Student: The target is a DUF488 family protein from Lactobacillaceae, with this sequence: MVYMVKIERIYGTESKGYRILIDSLWPRGVSKEKAAIDLWAKDIAPSADLRKQFYDHDIDEMAFRAIYLTELSSNPASKDFLQTLRDHEDSVLLYAAKDDHENNAKVLADYLKRQGFDFSKNEPEKEPDKDDQESKI

The starting design is a 66-residue minibinder: SEEEENDEFLLMAVEVKQRLRRKNRRLYRRMYRYLKRALDDGEIGDPEIRAEIREVMREIAEMAAQ

Co-folded model of the target and the binder:
């Protein structure tokens, strides 16, 4: 059995399936009745301290990723979340907008892939091809 | 004069930047200890996640040494 997971923004999409909001705060301007959210999984979102440090630019994306993976690996709520995904054939993970929320979703997706979930319907992500790259050896 | 006002602004900007660098070094050291304890305590079992955390810890240590 293949458990397919999709990740998309909550605004302007109507993908069917088991709809899971993965943000810690409810998105502004989104009616709970119209959003048709089946689960608000705020307990597996990045911690408040981690979000503040990243939003304030105190840490970069690499540090954010390592800390969030650590939180997911040690958070008891992660076991319940994984079971929820196994109980549903077509889960859709939803996030509001902005680069920071999309970065959270990417880290969570990578974690879920290591837990055995398939994202084979997702298009390969386009990474920015900047040629400013002394950061690559 | 504009020149005096610009110089004063530049000095304030340098002082603010230096404070932010000192804050970042303390933050990086705290993050290093947190990640190290998580690895040592056995809370993280996935070997690929463990390897990624070690790589980030190495990078954090380099940033904290600046």
């Amino acid at each position: 059995m293949v458990y397919m997971v999709k990740i998309e923004r909550i605004y302007g999409t109507e993908s069917k399936g088991y709809r899971i909001l993965i943000d810690s705060l409810w998105p502004r301007g989104v009616s709970k009745e119209k959003a048709a959210i089946d689960l608000w999984a705020k307990d597996i979102a990045p911690s408040a301290d981690l979000r503040k440090q990243f939003y304030d630019h105190d840490i970069d994306e690499m540090a954010f990723r390592a800390i969030y993976l650590t939180e997911l690996s040690s958070n008891p709520a992660s076991k319940d979340f994984l079971q929820t995904l196994r109980d549903h054939e077509d889960s859709v993970l939803l996030y509001a907008a902005k680069d920071d929320h999309e970065n959270n979703a990417k880290v969570l997706a990578d974690y879920l892939k290591r837990q055995g979930f398939d994202f084979s319907k997702n298009e390969p992500e386009k990474e920015p091809d900047k040629d400013d790259q002394e950061s690559k050896i | 004069s504009e020149e005096e006002e610009n110089d004063e602004f530049l000095l304030m900007a340098v002082e603010v930047k230096q404070r932010l660098r000192r804050k970042n070094r303390r933050l990086y050291r705290r993050m290093y200890r947190y990640l190290k304890r998580a690895l040592d305590d056995g809370e993280i079992g996935d070997p690929e996640i463990r390897a990624e955390i070690r790589e980030v810890m190495r990078e954090i240590a380099e940033m904290a040494a600046q």

How does it sit on the target?

Tutor: It has two helices joined by a loop, but no reliable placement on the target. All structures here, and all verdicts on whether a substitution helps, hurts or leaves binding alone, are computed rather than measured.

Student: What does Y34→L do in the binder's first helix?

Tutor: It ranks worse than the start, which remains our baseline, the best design so far. Neither has a dependable pose, so contacts cannot explain the drop.

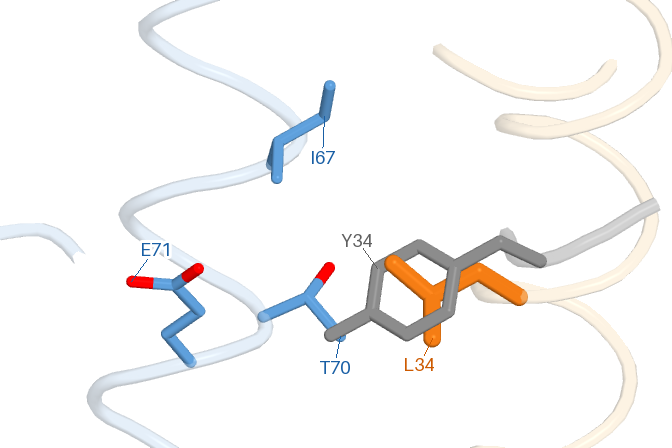
Y34→L near target I67, T70 and E71, with the old side chain gray, the new one orange and target residues blue. The close-ups each come from a single predicted structure, whose polar contacts are dashed; the description keeps to bonds found in a majority of the models.

Student: And a positive charge there, Y34→R?

Tutor: Predicted binding is weaker. With arginine replacing the aromatic ring, the binder still finds no clear position.

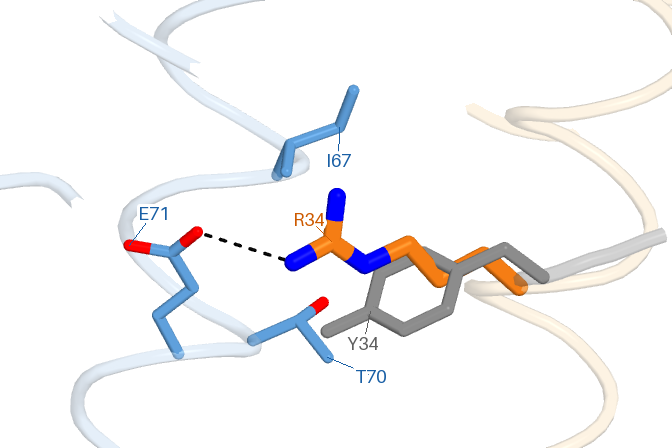
Y34→R beside target I67, T70 and E71.

Student: What about Y28→E, in the same helix?

Tutor: It underperforms in silico. Tyrosine gives way to an acid, but there is no trustworthy interface to interpret.

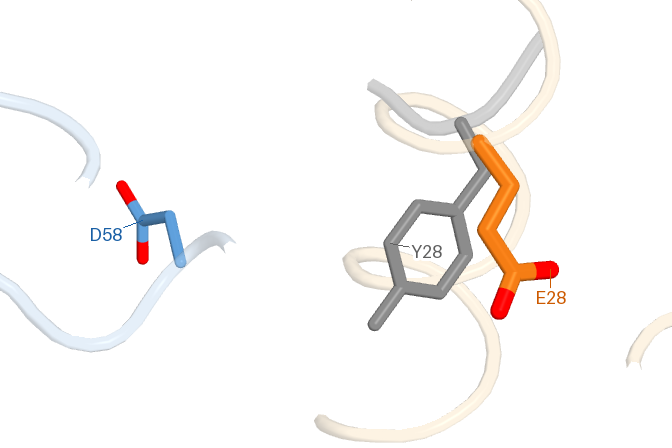
Y28→E with target D58.

Student: How does V56→L fare in the second helix?

Tutor: It is expected to reduce affinity. The hydrophobic side chain grows, and the placement stays uncertain.

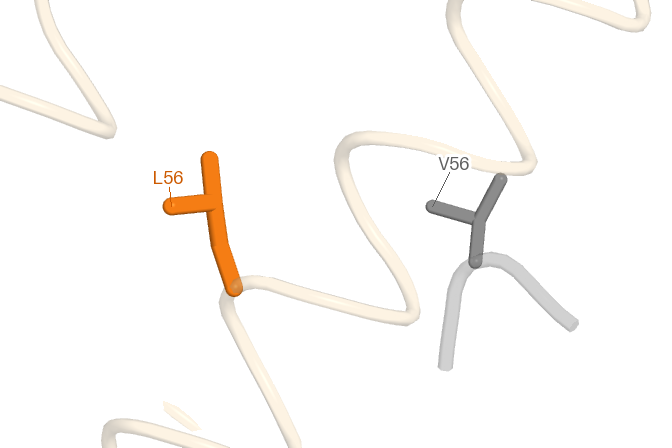
V56→L, with the old binder laid onto the new pose and no target residue close enough to draw.

Student: What happens with Y34→K?

Tutor: This variant ranks worse, again without a settled pose. Leucine, arginine and lysine all trail tyrosine, which suggests that its ring is useful here.

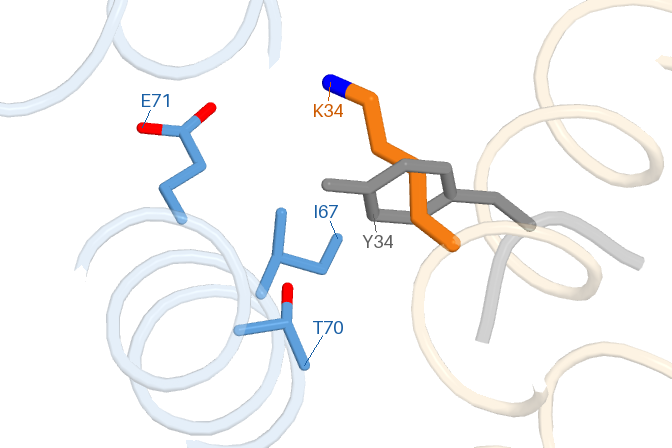
Y34→K near target I67, T70 and E71.

Student: And I44→L, in the binder's loop?

Tutor: It ranks about level, so the baseline stays. The leucine is modelled against target S73, where the isoleucine had no reliable placement, but this brings no clear advantage.

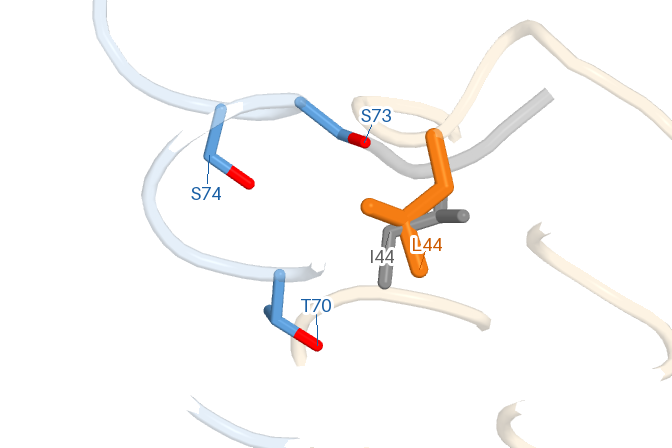
I44→L with target T70, S73 and S74.

Student: What does reversing a charge with E52→K do?

Tutor: Predicted binding weakens. This second-helix position has no dependable contacts before or after, so the cause is unclear.

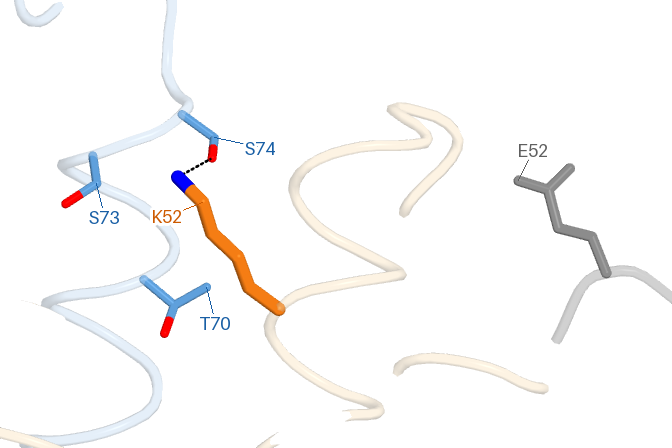
E52→K near target T70, S73 and S74, with the old binder laid onto the new pose.

Student: And the nearby reversal E55→R?

Tutor: Expected affinity is essentially unchanged. The pose remains unresolved, and the substitution is not kept.

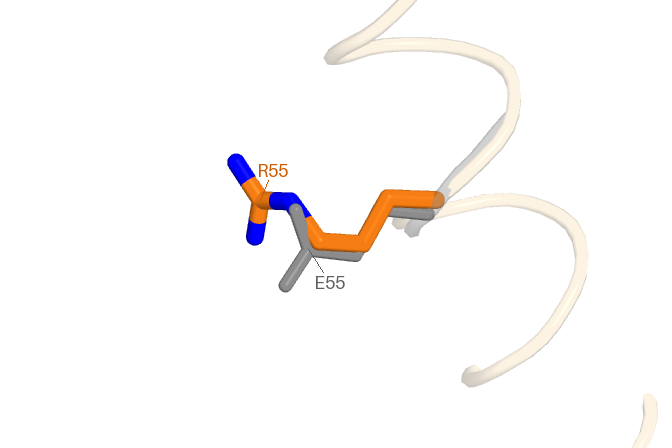
E55→R, with no target residue near enough to show.

Student: What about M31→N, in the first helix?

Tutor: It ranks far better and becomes the baseline. The binder now has a defined pose, in which its N31 hydrogen-bonds to target Q53 and rests against target I67. Unlike methionine, asparagine offers a short side chain ending in an amide, and that directional bond may help fix the helix in place.

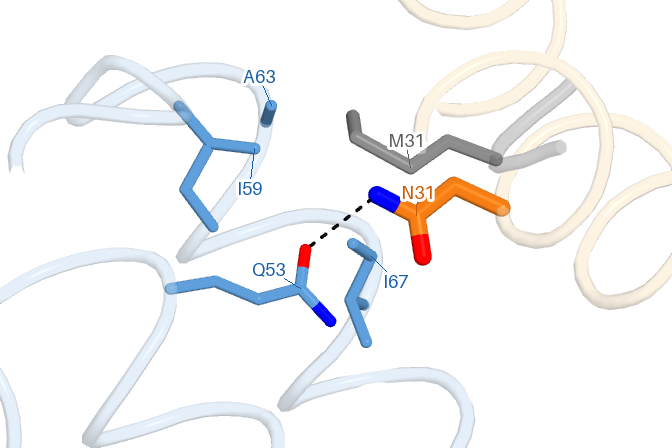
M31→N among target Q53, I59, A63 and I67.

Student: With N31 carried forward, what does V56→T do?

Tutor: Predicted binding holds steady, and valine stays. Threonine is similar in shape and meets the same target residues, M62, A63 and A66, while binder L35 gains contact with target A66. A hydroxyl seems tolerated here.

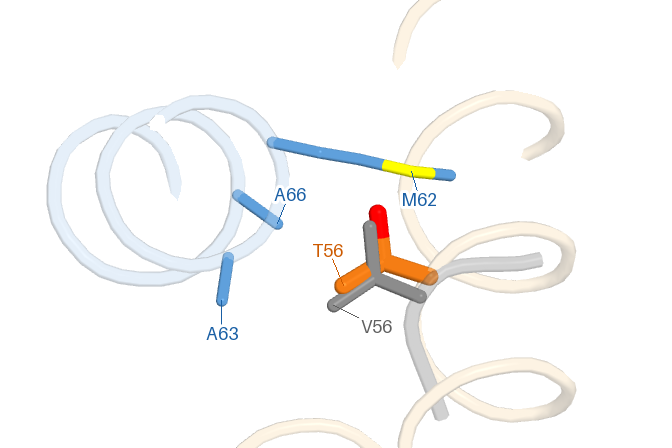
V56→T facing target M62, A63 and A66.

Student: How does D46→F fare in the loop?

Tutor: It underperforms the baseline in silico. Aspartate lies against target R114 and forms a salt bridge with it. Phenylalanine keeps the contact but cannot pair with the charge, which probably accounts for the loss.

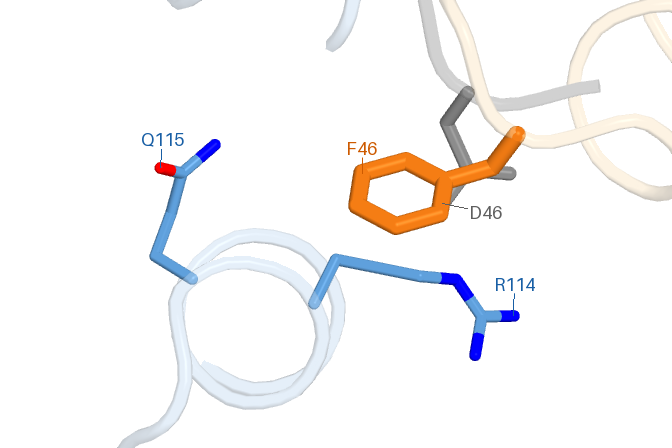
D46→F beside target R114 and Q115.

Student: And I49→K, in the second helix?

Tutor: It is expected to reduce affinity sharply. Isoleucine nestles against target L69 and R114, whereas with lysine the binder loses its reliable pose. A positive charge is plausibly a poor match for a spot between a leucine and an arginine.

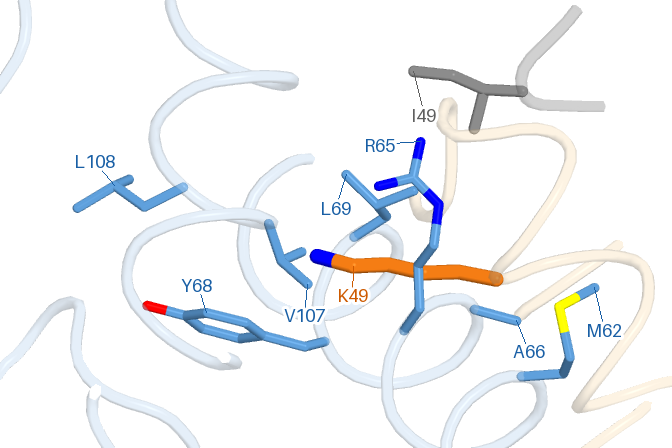
I49→K laid onto the earlier design's pose, with target residues including R65, A66 and L69.

Student: What does L27→D do in the first helix?

Tutor: It ranks far worse. Leucine lies against target Q53 and D58, and aspartate puts a negative charge close to that same D58. Repulsion is a likely contributor.

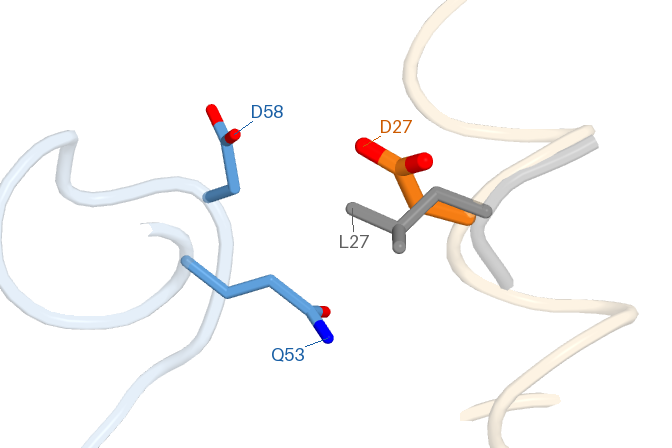
L27→D near target Q53 and D58.

Student: What about L35→V?

Tutor: The ranking hardly moves, so leucine stays. The shorter valine only grazes target I67 and T70, which leucine contacts more fully. Elsewhere, binder Y28, I44 and I49 pick up target I59, S73 and Y111 respectively, while binder V56 loses target A63. These shifts may offset one another.

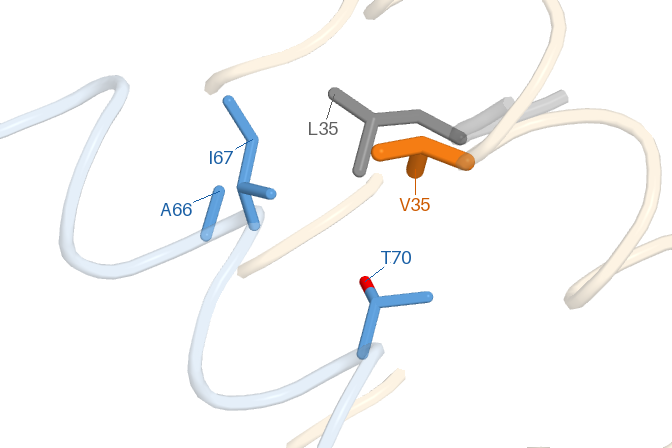
L35→V with target A66, I67 and T70.

Student: How does L27→H compare with the baseline?

Tutor: Predicted binding is much weaker. Histidine retains leucine's contacts with target Q53 and D58 and adds a hydrogen bond to D58, which binder K23 also comes to rest against. These contacts do not explain the loss.

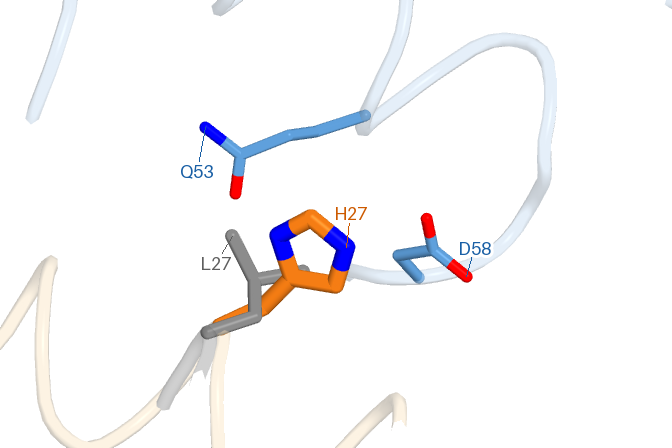
L27→H beside target Q53 and D58.

Student: And L27→A?

Tutor: It performs comparably in silico and is not adopted. Alanine scarcely reaches target Q53 and D58. Binder Y28 and I44 gain contact with target I59 and S73 respectively, and binder Y34 parts from target E71. Leucine's close contact therefore seems dispensable.

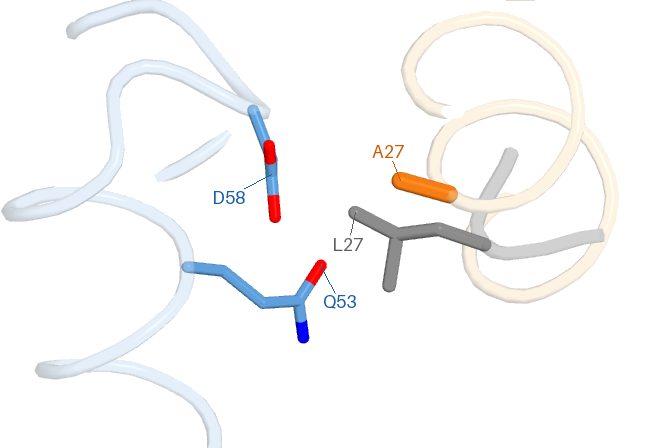
L27→A with target Q53 and D58.

Student: What happens with L27→F?

Tutor: This variant ranks far worse. Like leucine, phenylalanine touches target Q53 and D58. Binder I44 also gains target S73, and binder E59 is no longer close to the like-charged target D60, so nothing in the contacts accounts for the drop. Given histidine's result and alanine's, one inference is that position 27 accommodates rigid rings poorly.

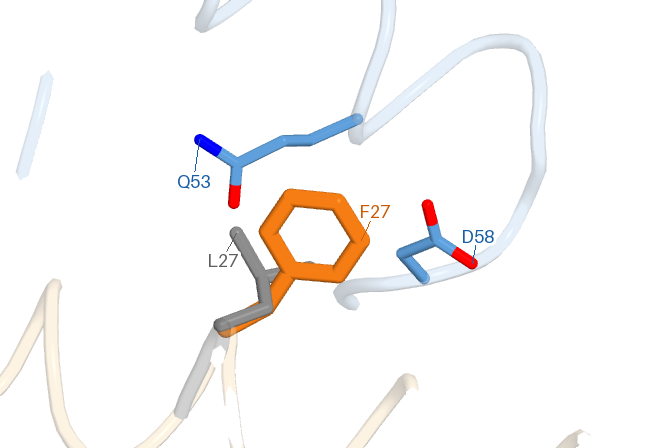
L27→F facing target Q53 and D58.

Student: And V56→S?

Tutor: It is expected to enhance affinity and becomes the baseline. Serine keeps valine's contact with target M62 but gives up A63 and A66. Binder L35, I44 and I49 gain target A66, S73 and Y111 respectively, while binder Y34 loses target E71.

A smaller side chain may let the helices settle better. That fits threonine's neutral result and leucine's poorer one, although leucine was tried without N31. Similar contact gains appear in variants that rank no better, so the explanation is tentative.

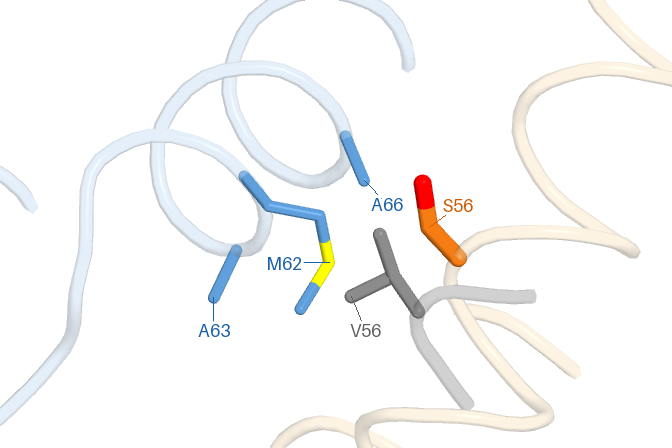
V56→S near target M62, A63 and A66.

Student: Which design is best overall?

Tutor: The one carrying M31→N/V56→S, which ranks far better than the start and has a confidently predicted interface. Its sequence is: SEEEENDEFLLMAVEVKQRLRRKNRRLYRRNYRYLKRALDDGEIGDPEIRAEIRESMREIAEMAAQ

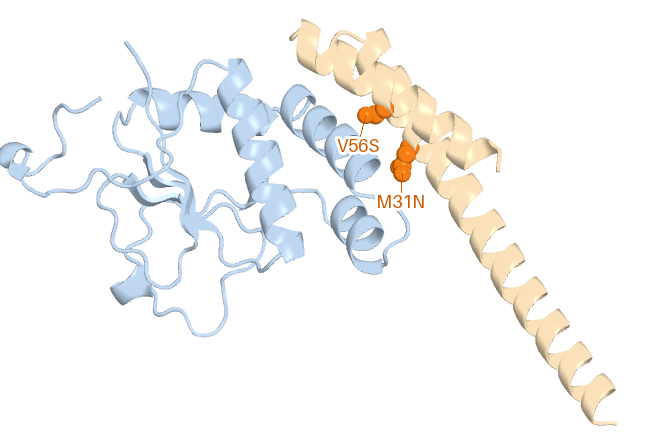
The whole final complex, with the target pale blue, the binder pale orange and the side chains changed by M31→N/V56→S as orange spheres.

Student: What does this target want from a binder?

Tutor: The predictions favor a largely hydrophobic face with well-placed polar groups. On the binder's first helix, they favor asparagine at 31, bonding to target Q53, with Y34 and L35 covering target I67 and T70. Binder Y28 leans on target I59 and hydrogen-bonds to the backbone of target D60. On the second helix, they favor a hydrophobic residue at 49, against target Y111 and R114, and a small serine at 56, beside target M62. Binder I44, I53 and I60 extend the nonpolar face.

Complementary charges surround it in the model: binder K23, R30, E48 and E52 form salt bridges with target D58, D49, R114 and R65 respectively, though their individual worth is mostly untested. Aspartate is preferred to phenylalanine at binder position 46, even though in the final design it touches target R114 without a salt bridge.

At binder position 27, leucine or alanine serves, and at 35, leucine or valine. The predictions argue most strongly against an acid or a ring at 27 and lysine at 49. Replacing binder Y28, Y34 or E52, or enlarging position 56, also looks unfavorable, but that evidence comes from a few variants with no reliable pose.